# Mutating a nanobody against a bacterial DUF4911 protein

The binder covers a surface of a bacterial DUF4911 domain-containing protein where a strand runs beside a helix, with greasy side chains between them and polar groups around the rim.

Target: MPINETKIYHIKVIRNDISYLRWTIESYDGMAVVSTLDPKAALLEIKVAAGCENIFINLIRSLIQHEHIQIDLGCNIL

Starting nanobody: QVQLQESGGGLVQAGGSLRLSCAASGSTSGIAAMGWYRQAPGKQREFVAISGNRLILYAGSVKGRFTISRDNAKNTVYLQMNSLEPEDTAVYYCNVFRRNTDYWGQGTQVTVSA

Modelled complex:
Amino acid sequence: MPINETKIYHIKVIRNDISYLRWTIESYDGMAVVSTLDPKAALLEIKVAAGCENIFINLIRSLIQHEHIQIDLGCNIL
Amino acid sequence: QVQLQESGGGLVQAGGSLRLSCAASGSTSGIAAMGWYRQAPGKQREFVAISGNRLILYAGSVKGRFTISRDNAKNTVYLQMNSLEPEDTAVYYCNVFRRNTDYWGQGTQVTVSA
Repeated sequence: MPINETKIYHIKVIRNDISYLRWTIESYDGMAVVSTLDPKAALLEIKVAAGCENIFINLIRSLIQHEHIQIDLGCNIL
Repeated sequence: QVQLQESGGGLVQAGGSLRLSCAASGSTSGIAAMGWYRQAPGKQREFVAISGNRLILYAGSVKGRFTISRDNAKNTVYLQMNSLEPEDTAVYYCNVFRRNTDYWGQGTQVTVSA
């Protein structure tokens, strides 16, 4: 299996969450790069480094699980 | 415990469409995410899509062809699969993520003929 190619994922979020999501994902050194494909639809493209796919998916699941907690705290500083 | 009931699989010609459904029952409070994985013969199970309350994630391989949606009142997740290709042939598994625990359905076969 080729492990040296980036994997692409697409995320649709609420517009207000775009900045939080980008900042959180990109805080993981070398894991992923976030691009906004359609700011009106809040559609993001995430290019994930080879070998980081499971870590990335687990990060997204953690963010989903803690959404109401993170959003409550996200009225403050992340 | 969470019980999952999948439906909607079957045989379809390339270019066709199917809609998968998965209803969760039992201890459904605290469900964070519902989603779909798939496993083709001889391959590892791979991620397809996941839906949270505020975020949807898709694998790039299903870009623009698959749409995940969720009916929280029914604790049901759907996968609308359009423009199906033979490489989409797999057993599709419903996944529910609740309180750091994964729950899996029994799988539903999707077969896309050339």

Numbering is sequential along each chain, not by an antibody scheme. Nothing here is measured: all structures and effects on binding are computed. Each design mutates the reference, initially the starting nanobody, and its mutations are kept only if it improves on that reference.

## Design 1: leucine at 52, valine at 97

Problem: Do leucine in place of Gly52 and valine in place of Phe97 weaken the predicted interaction?

Solution: Yes, greatly. In the reference, Gly52 in the CDR2 loop grazes target Ile64, and Phe97 in CDR3 rests against target Arg61 and Gln65. The mutant cannot be placed reliably. Crowding at 52 or lost surface at 97 could be responsible.

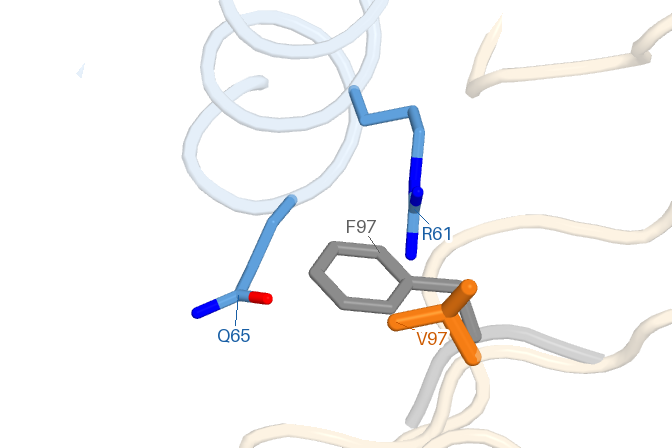
Valine in place of Phe97, overlaid on the earlier pose near target Arg61 and Gln65, with the old side chain gray, the new orange and target residues blue. Each close-up shows one of several predicted models, with close polar atoms joined by dashes; the discussion ignores those that don't recur across predictions.

## Design 2: valine at 50

Problem: What is the expected effect of valine in place of Ile50?

Solution: It is expected to diminish binding. The shorter CDR2 side chain meets target Ile64 instead of Arg61. Binder Leu55 also loses target Leu21, and binder Asn100 loses a hydrogen bond to target Gln65, suggesting that one missing carbon unsettles the wider fit.

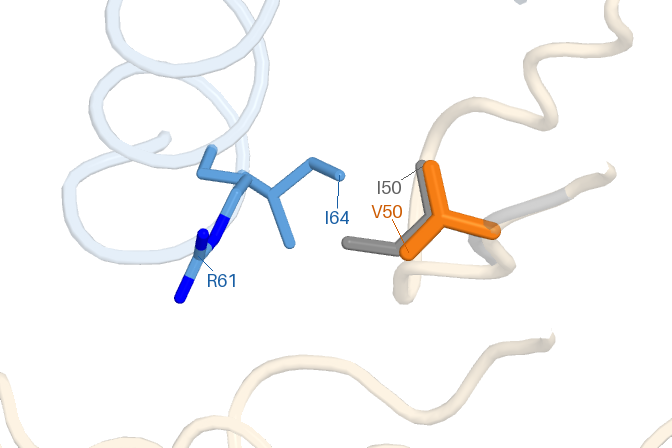
Valine in place of Ile50, with target Arg61 and Ile64.

## Design 3: tyrosine at 97

Problem: With tyrosine in place of Phe97, can the nanobody out-bind the reference?

Solution: No, the prediction is a tie. The ring still lies against target Arg61 but leaves Gln65, and its added hydroxyl finds no hydrogen bond to the target.

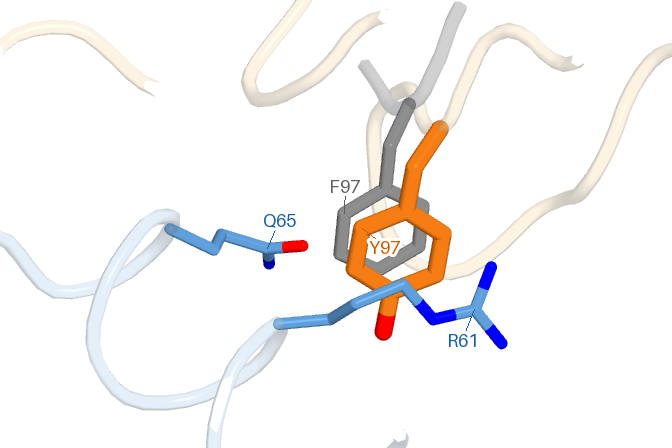
Tyrosine in place of Phe97, with target Arg61 and Gln65.

## Design 4: tyrosine at 59

Problem: Does tyrosine in place of Ala59 weaken the interaction?

Solution: No, the modelled interaction is essentially unaffected. The CDR2 alanine only brushes target Ile8 and Tyr9, whereas tyrosine leans on Lys7 and Tyr9. Binder Asn100 loses a hydrogen bond to target Gln65, perhaps cancelling any gain.

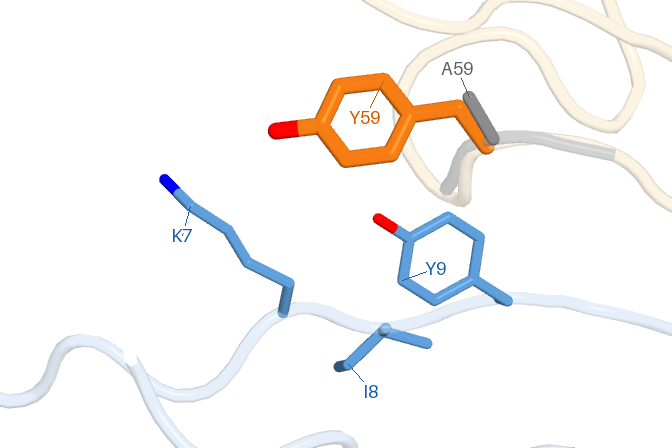
Tyrosine in place of Ala59, with target Lys7, Ile8 and Tyr9.

## Design 5: serine at 55

Problem: How is serine in place of Leu55 expected to affect binding?

Solution: It is expected to diminish binding sharply. This CDR2 leucine nestles among target Ile11, Val13, Leu21, Ile60 and Ile64. With serine, no dependable pose emerges, probably because a small polar group leaves that greasy pocket unfilled.

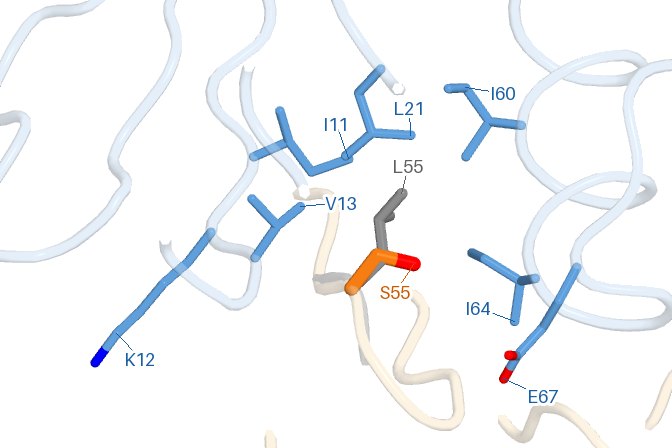
Serine in place of Leu55, with target Ile11, Val13, Leu21, Ile60 and Ile64.

## Design 6: lysine at 102

Problem: Can a design with lysine in place of Asp102 out-bind the reference?

Solution: No, it is predicted to fall far short. The CDR3 aspartate forms a salt bridge with target Arg61. Lysine presumably turns attraction into repulsion, and the mutant's position on the target is uncertain.

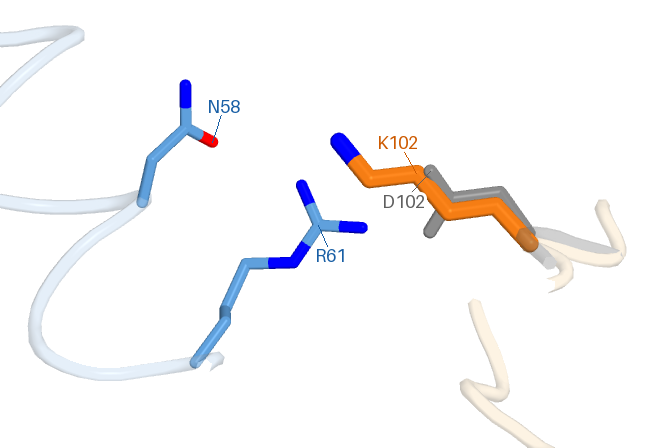
Lysine in place of Asp102, overlaid on the earlier pose near target Asn58 and Arg61.

## Design 7: lysine at 54, leucine at 58

Problem: Do lysine in place of Arg54 and leucine in place of Tyr58 weaken the interaction?

Solution: No, the predicted interaction barely changes. Lysine gives up arginine's salt bridge to target Asp17 and its packing against Ile14 and Glu67, settling beside Arg15. Both CDR2 positions keep their backbone hydrogen bonds, to target Ile14 and His10 respectively, which may matter more than their side chains.

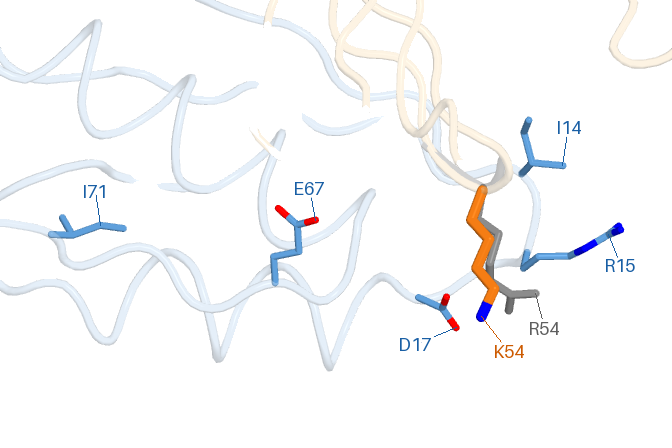
Lysine in place of Arg54, with target Ile14, Arg15, Asp17 and Glu67.

## Design 8: tyrosine at 54, serine at 59

Problem: What effect is expected from tyrosine in place of Arg54 and serine in place of Ala59?

Solution: Essentially no effect on binding is expected. Tyrosine loses the salt bridge but keeps the backbone bond to target Ile14 and lies against Arg15 and Glu67. Serine remains peripheral. Binder residues 54 and 55 gain backbone-mediated hydrogen bonds to target Glu67, possibly offsetting Leu55's loss of target Val13 and Ile60 and Phe97's loss of target Gln65.

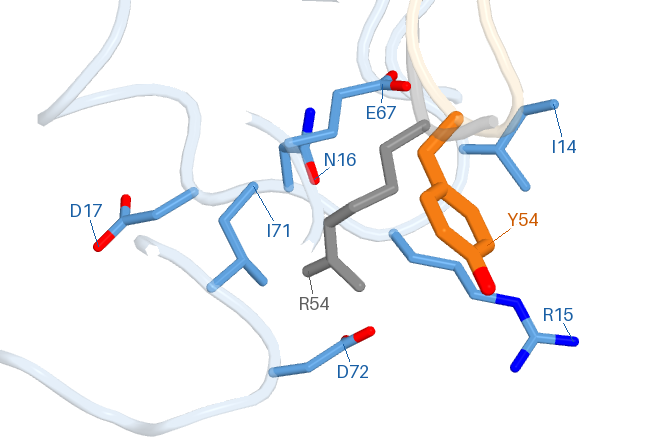
Tyrosine in place of Arg54, with target Ile14, Arg15, Asp17 and Glu67.

## Design 9: threonine at 52, serine at 58

Problem: With threonine in place of Gly52 and serine in place of Tyr58, can the nanobody out-bind the reference?

Solution: No, it falls far short in the prediction, with no trustworthy pose. Serine could in principle keep the backbone bond to target His10, as leucine does. Suspicion therefore leans toward threonine near target Ile64, though neither mutation is isolated.

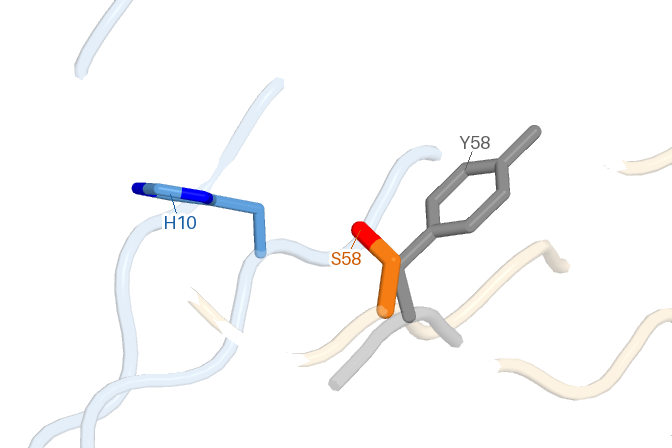
Serine in place of Tyr58, with target His10.

## Design 10: valine at 33, tyrosine at 52

Problem: Do valine in place of Ala33 and tyrosine in place of Gly52 weaken the interaction?

Solution: Yes, the predicted interaction is much weaker, and the pose unreliable. Ala33 in CDR1 sits against target Ile64, which Gly52 also skims. Enlarging both may overfill that space.

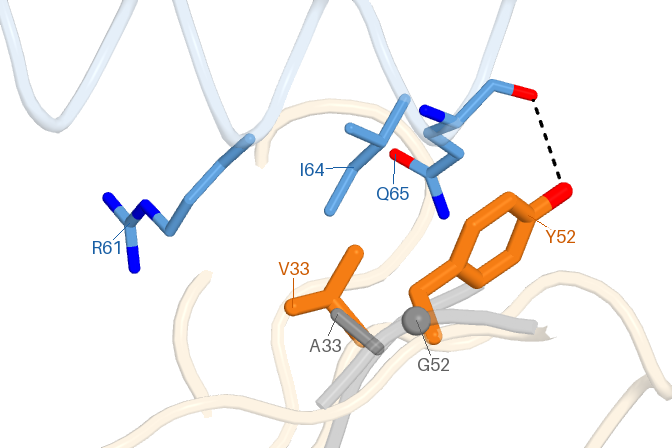
Valine in place of Ala33 and tyrosine in place of Gly52, with target Arg61, Ile64 and Gln65.

## Design 11: aspartate at 53, arginine at 57

Problem: What should we expect from aspartate in place of Asn53 and arginine in place of Leu57?

Solution: Binding is expected to drop steeply, and no convincing pose remains. In CDR2, Leu57 fits among target Tyr9, Ile11, Phe56 and Ile60, a poor home for a charge. Asn53 just reaches target Glu67, which could repel aspartate. Either mutation might explain the loss.

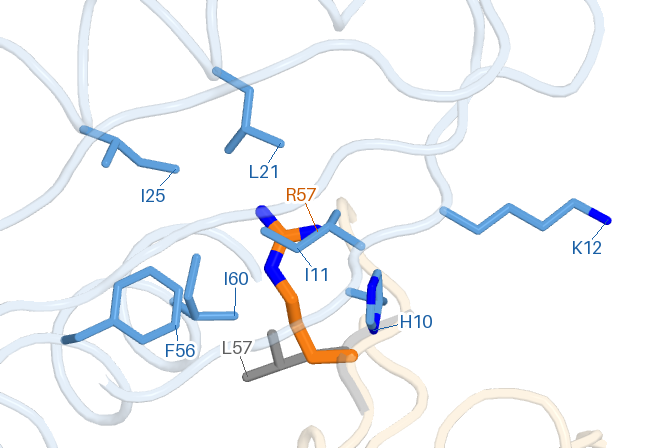
Arginine in place of Leu57, overlaid on the earlier pose near target Ile11, Phe56 and Ile60.

## Design 12: valine at 55

Problem: Can a design with valine in place of Leu55 out-bind the reference?

Solution: No, it is predicted to fall short. Valine keeps target Ile11, Val13 and Ile64 but misses Leu21 and Ile60, and binder Asn100 loses a hydrogen bond to target Gln65. The loss is milder than with serine, suggesting that the pocket rewards both greasiness and reach.

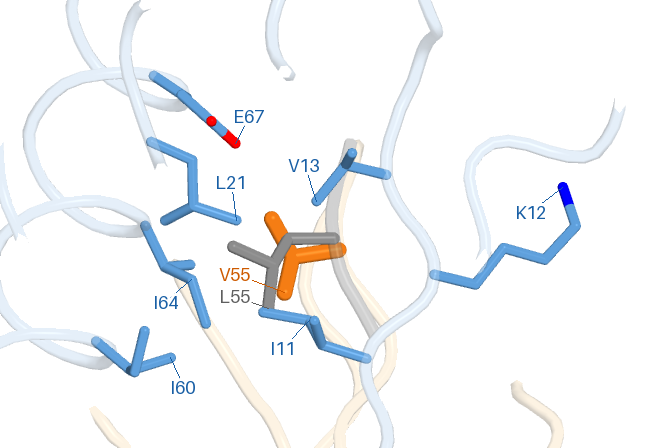
Valine in place of Leu55, with target Ile11, Val13, Leu21, Ile60 and Ile64.

## Design 13: threonine at 97

Problem: Does threonine in place of Phe97 weaken the interaction?

Solution: No, the predicted interaction tightens. The ring's packing against target Arg61 and Gln65 gives way to a hydrogen bond with Arg61, and binder Tyr37 and Asn95 now bond to that arginine too. Binder Ile50 gains target Ile64. This polar network apparently outweighs Asn100's lost hydrogen bond to target Gln65. The Thr97 design becomes the reference.

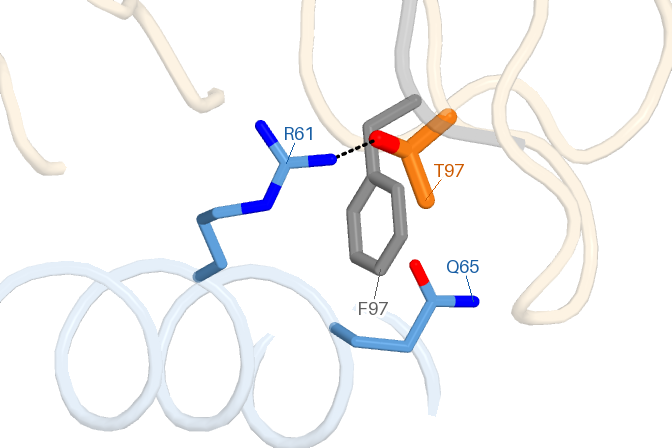
Threonine in place of Phe97, with target Arg61 and Gln65.

## Design 14: glycine at 53

Problem: What is the expected effect of glycine in place of Asn53?

Solution: It is expected to diminish binding greatly. Asparagine only skirts target Glu67 and His68, and glycine makes no lasting contact. So small a change in contacts does not explain the loss; glycine may loosen CDR2.

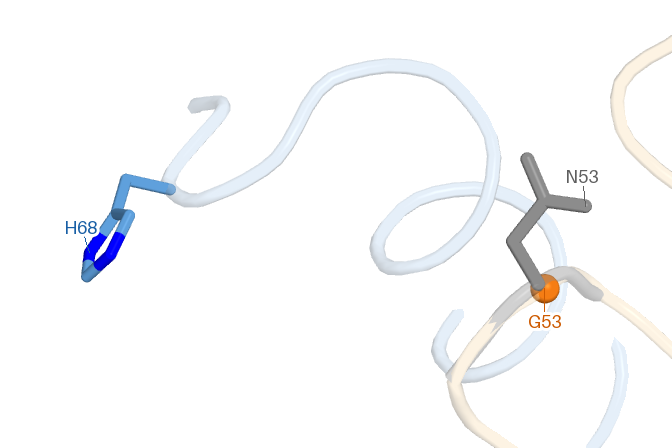
Glycine in place of Asn53, with target His68.

## Design 15: isoleucine at 52, aspartate at 56

Problem: With isoleucine in place of Gly52 and aspartate in place of Ile56, can the nanobody out-bind the reference?

Solution: No, it is predicted to fall well behind, without a credible pose. Ile56 pairs its backbone with target Lys12, and aspartate is less suited to a strand. Isoleucine may also crowd target Ile64. Every replacement of Gly52 fares badly, but always alongside another mutation.

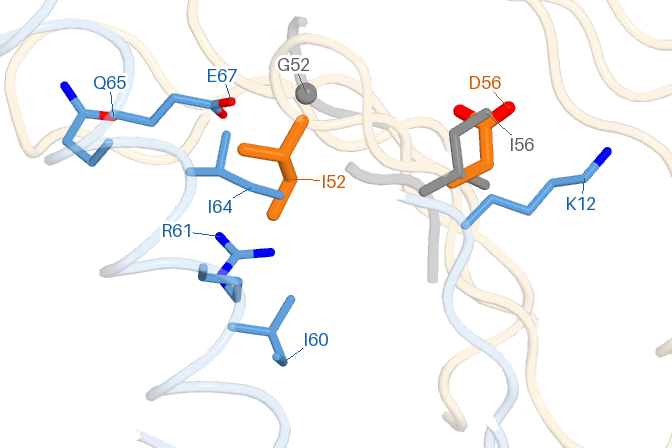
Isoleucine in place of Gly52 and aspartate in place of Ile56, overlaid on the earlier pose near target Lys12 and Ile64.

## Design 16: isoleucine at 57

Problem: Does isoleucine in place of Leu57 weaken the interaction?

Solution: Yes, the predicted weakening is large. Yet isoleucine meets the same target Tyr9, Ile11, Phe56 and Ile60, while target Ile64 merely trades binder Ile50 for Ala33. These contacts leave the drop unexplained, though branching nearer the backbone may fit poorly.

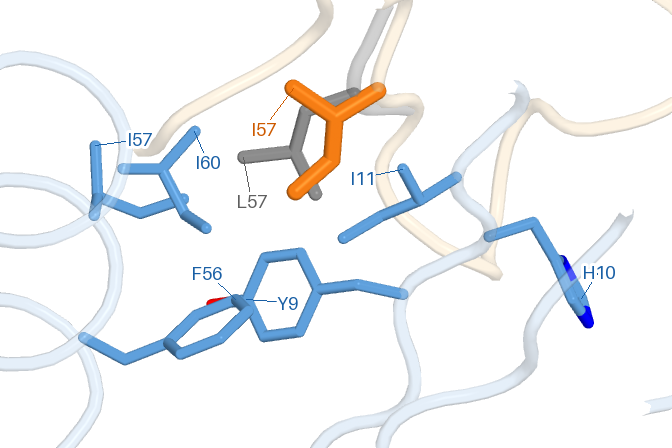
Isoleucine in place of Leu57, with target Tyr9, Ile11, Phe56 and Ile60.

## Design 17: threonine at 31, tyrosine at 97

Problem: What effect is expected from threonine in place of Ile31 and tyrosine in place of Thr97?

Solution: They are expected to enhance binding. In CDR1, residue 31 shifts its glancing contact from target His68 to Ile64 and Gln65. Tyr97 covers target Arg61 and Gln65, replacing the hydrogen bonds from binder Thr97, Tyr37 and Asn95. The backbones of binder Arg99 and Asn100 bond to target Gln65; binder Ala32 leaves Gln65 as Ala33 gains target Ile64. Since Tyr97 alone only ties with the start, Thr31 probably contributes, perhaps indirectly. This design becomes the reference.

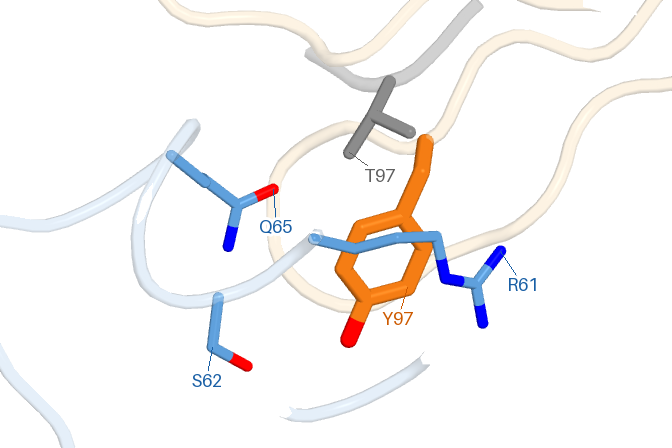
Tyrosine in place of Thr97, with target Arg61, Ser62 and Gln65.

## Design 18: valine at 98

Problem: Can a design with valine in place of Arg98 out-bind the reference?

Solution: No, a tie is predicted. Either side chain at this CDR3 position hardly reaches target Gln65, and binder Arg54's added contact with target Glu67 brings no evident benefit.

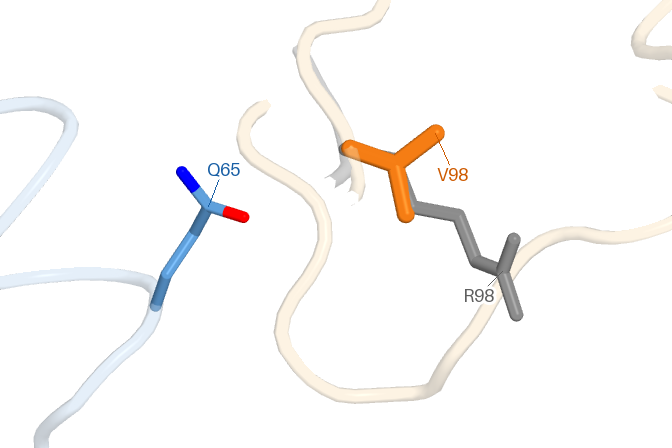
Valine in place of Arg98, with target Gln65.

## What this target wants

The best is design 17, with threonine in place of Ile31 and tyrosine in place of Phe97. It is predicted to bind far better than the start, with moderate confidence in the modelled interface.

Final nanobody: QVQLQESGGGLVQAGGSLRLSCAASGSTSGTAAMGWYRQAPGKQREFVAISGNRLILYAGSVKGRFTISRDNAKNTVYLQMNSLEPEDTAVYYCNVYRRNTDYWGQGTQVTVSA

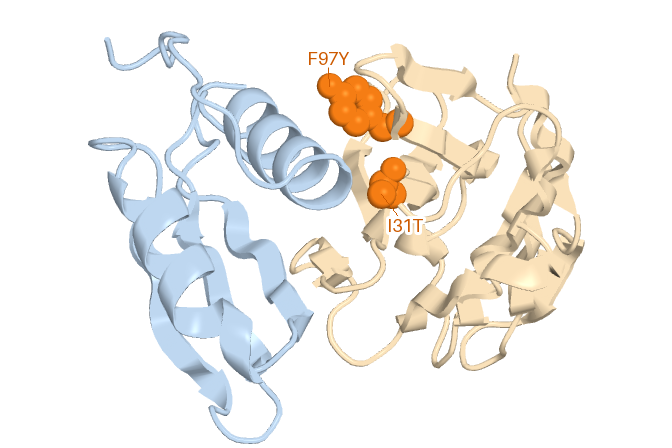
The final complex, with the target pale blue, the binder pale orange and side chains that differ from the start as orange spheres.

The predictions favor a binder that pairs its backbone with the target strand through positions 54, 56, 58 and 60 and fills the adjoining hydrophobic patch with Leu55 and Leu57. Along the target helix, they favor Ile50 against Arg61 and Ile64, Asp102 opposite Arg61, and CDR3 hydrogen bonds to Gln65. Binder position 97 can engage that arginine with a ring or a small hydroxyl group, and does best as tyrosine together with Thr31.

Binder positions 54, 59 and 98 appear tolerant, and 58 accepts leucine. The predictions argue against shortening 50 or 55, isoleucine at 57, glycine at 53 and a positive charge at 102. Less certainly, because these mutations come only in pairs, they also discourage a charge at 57 or any side chain at 52.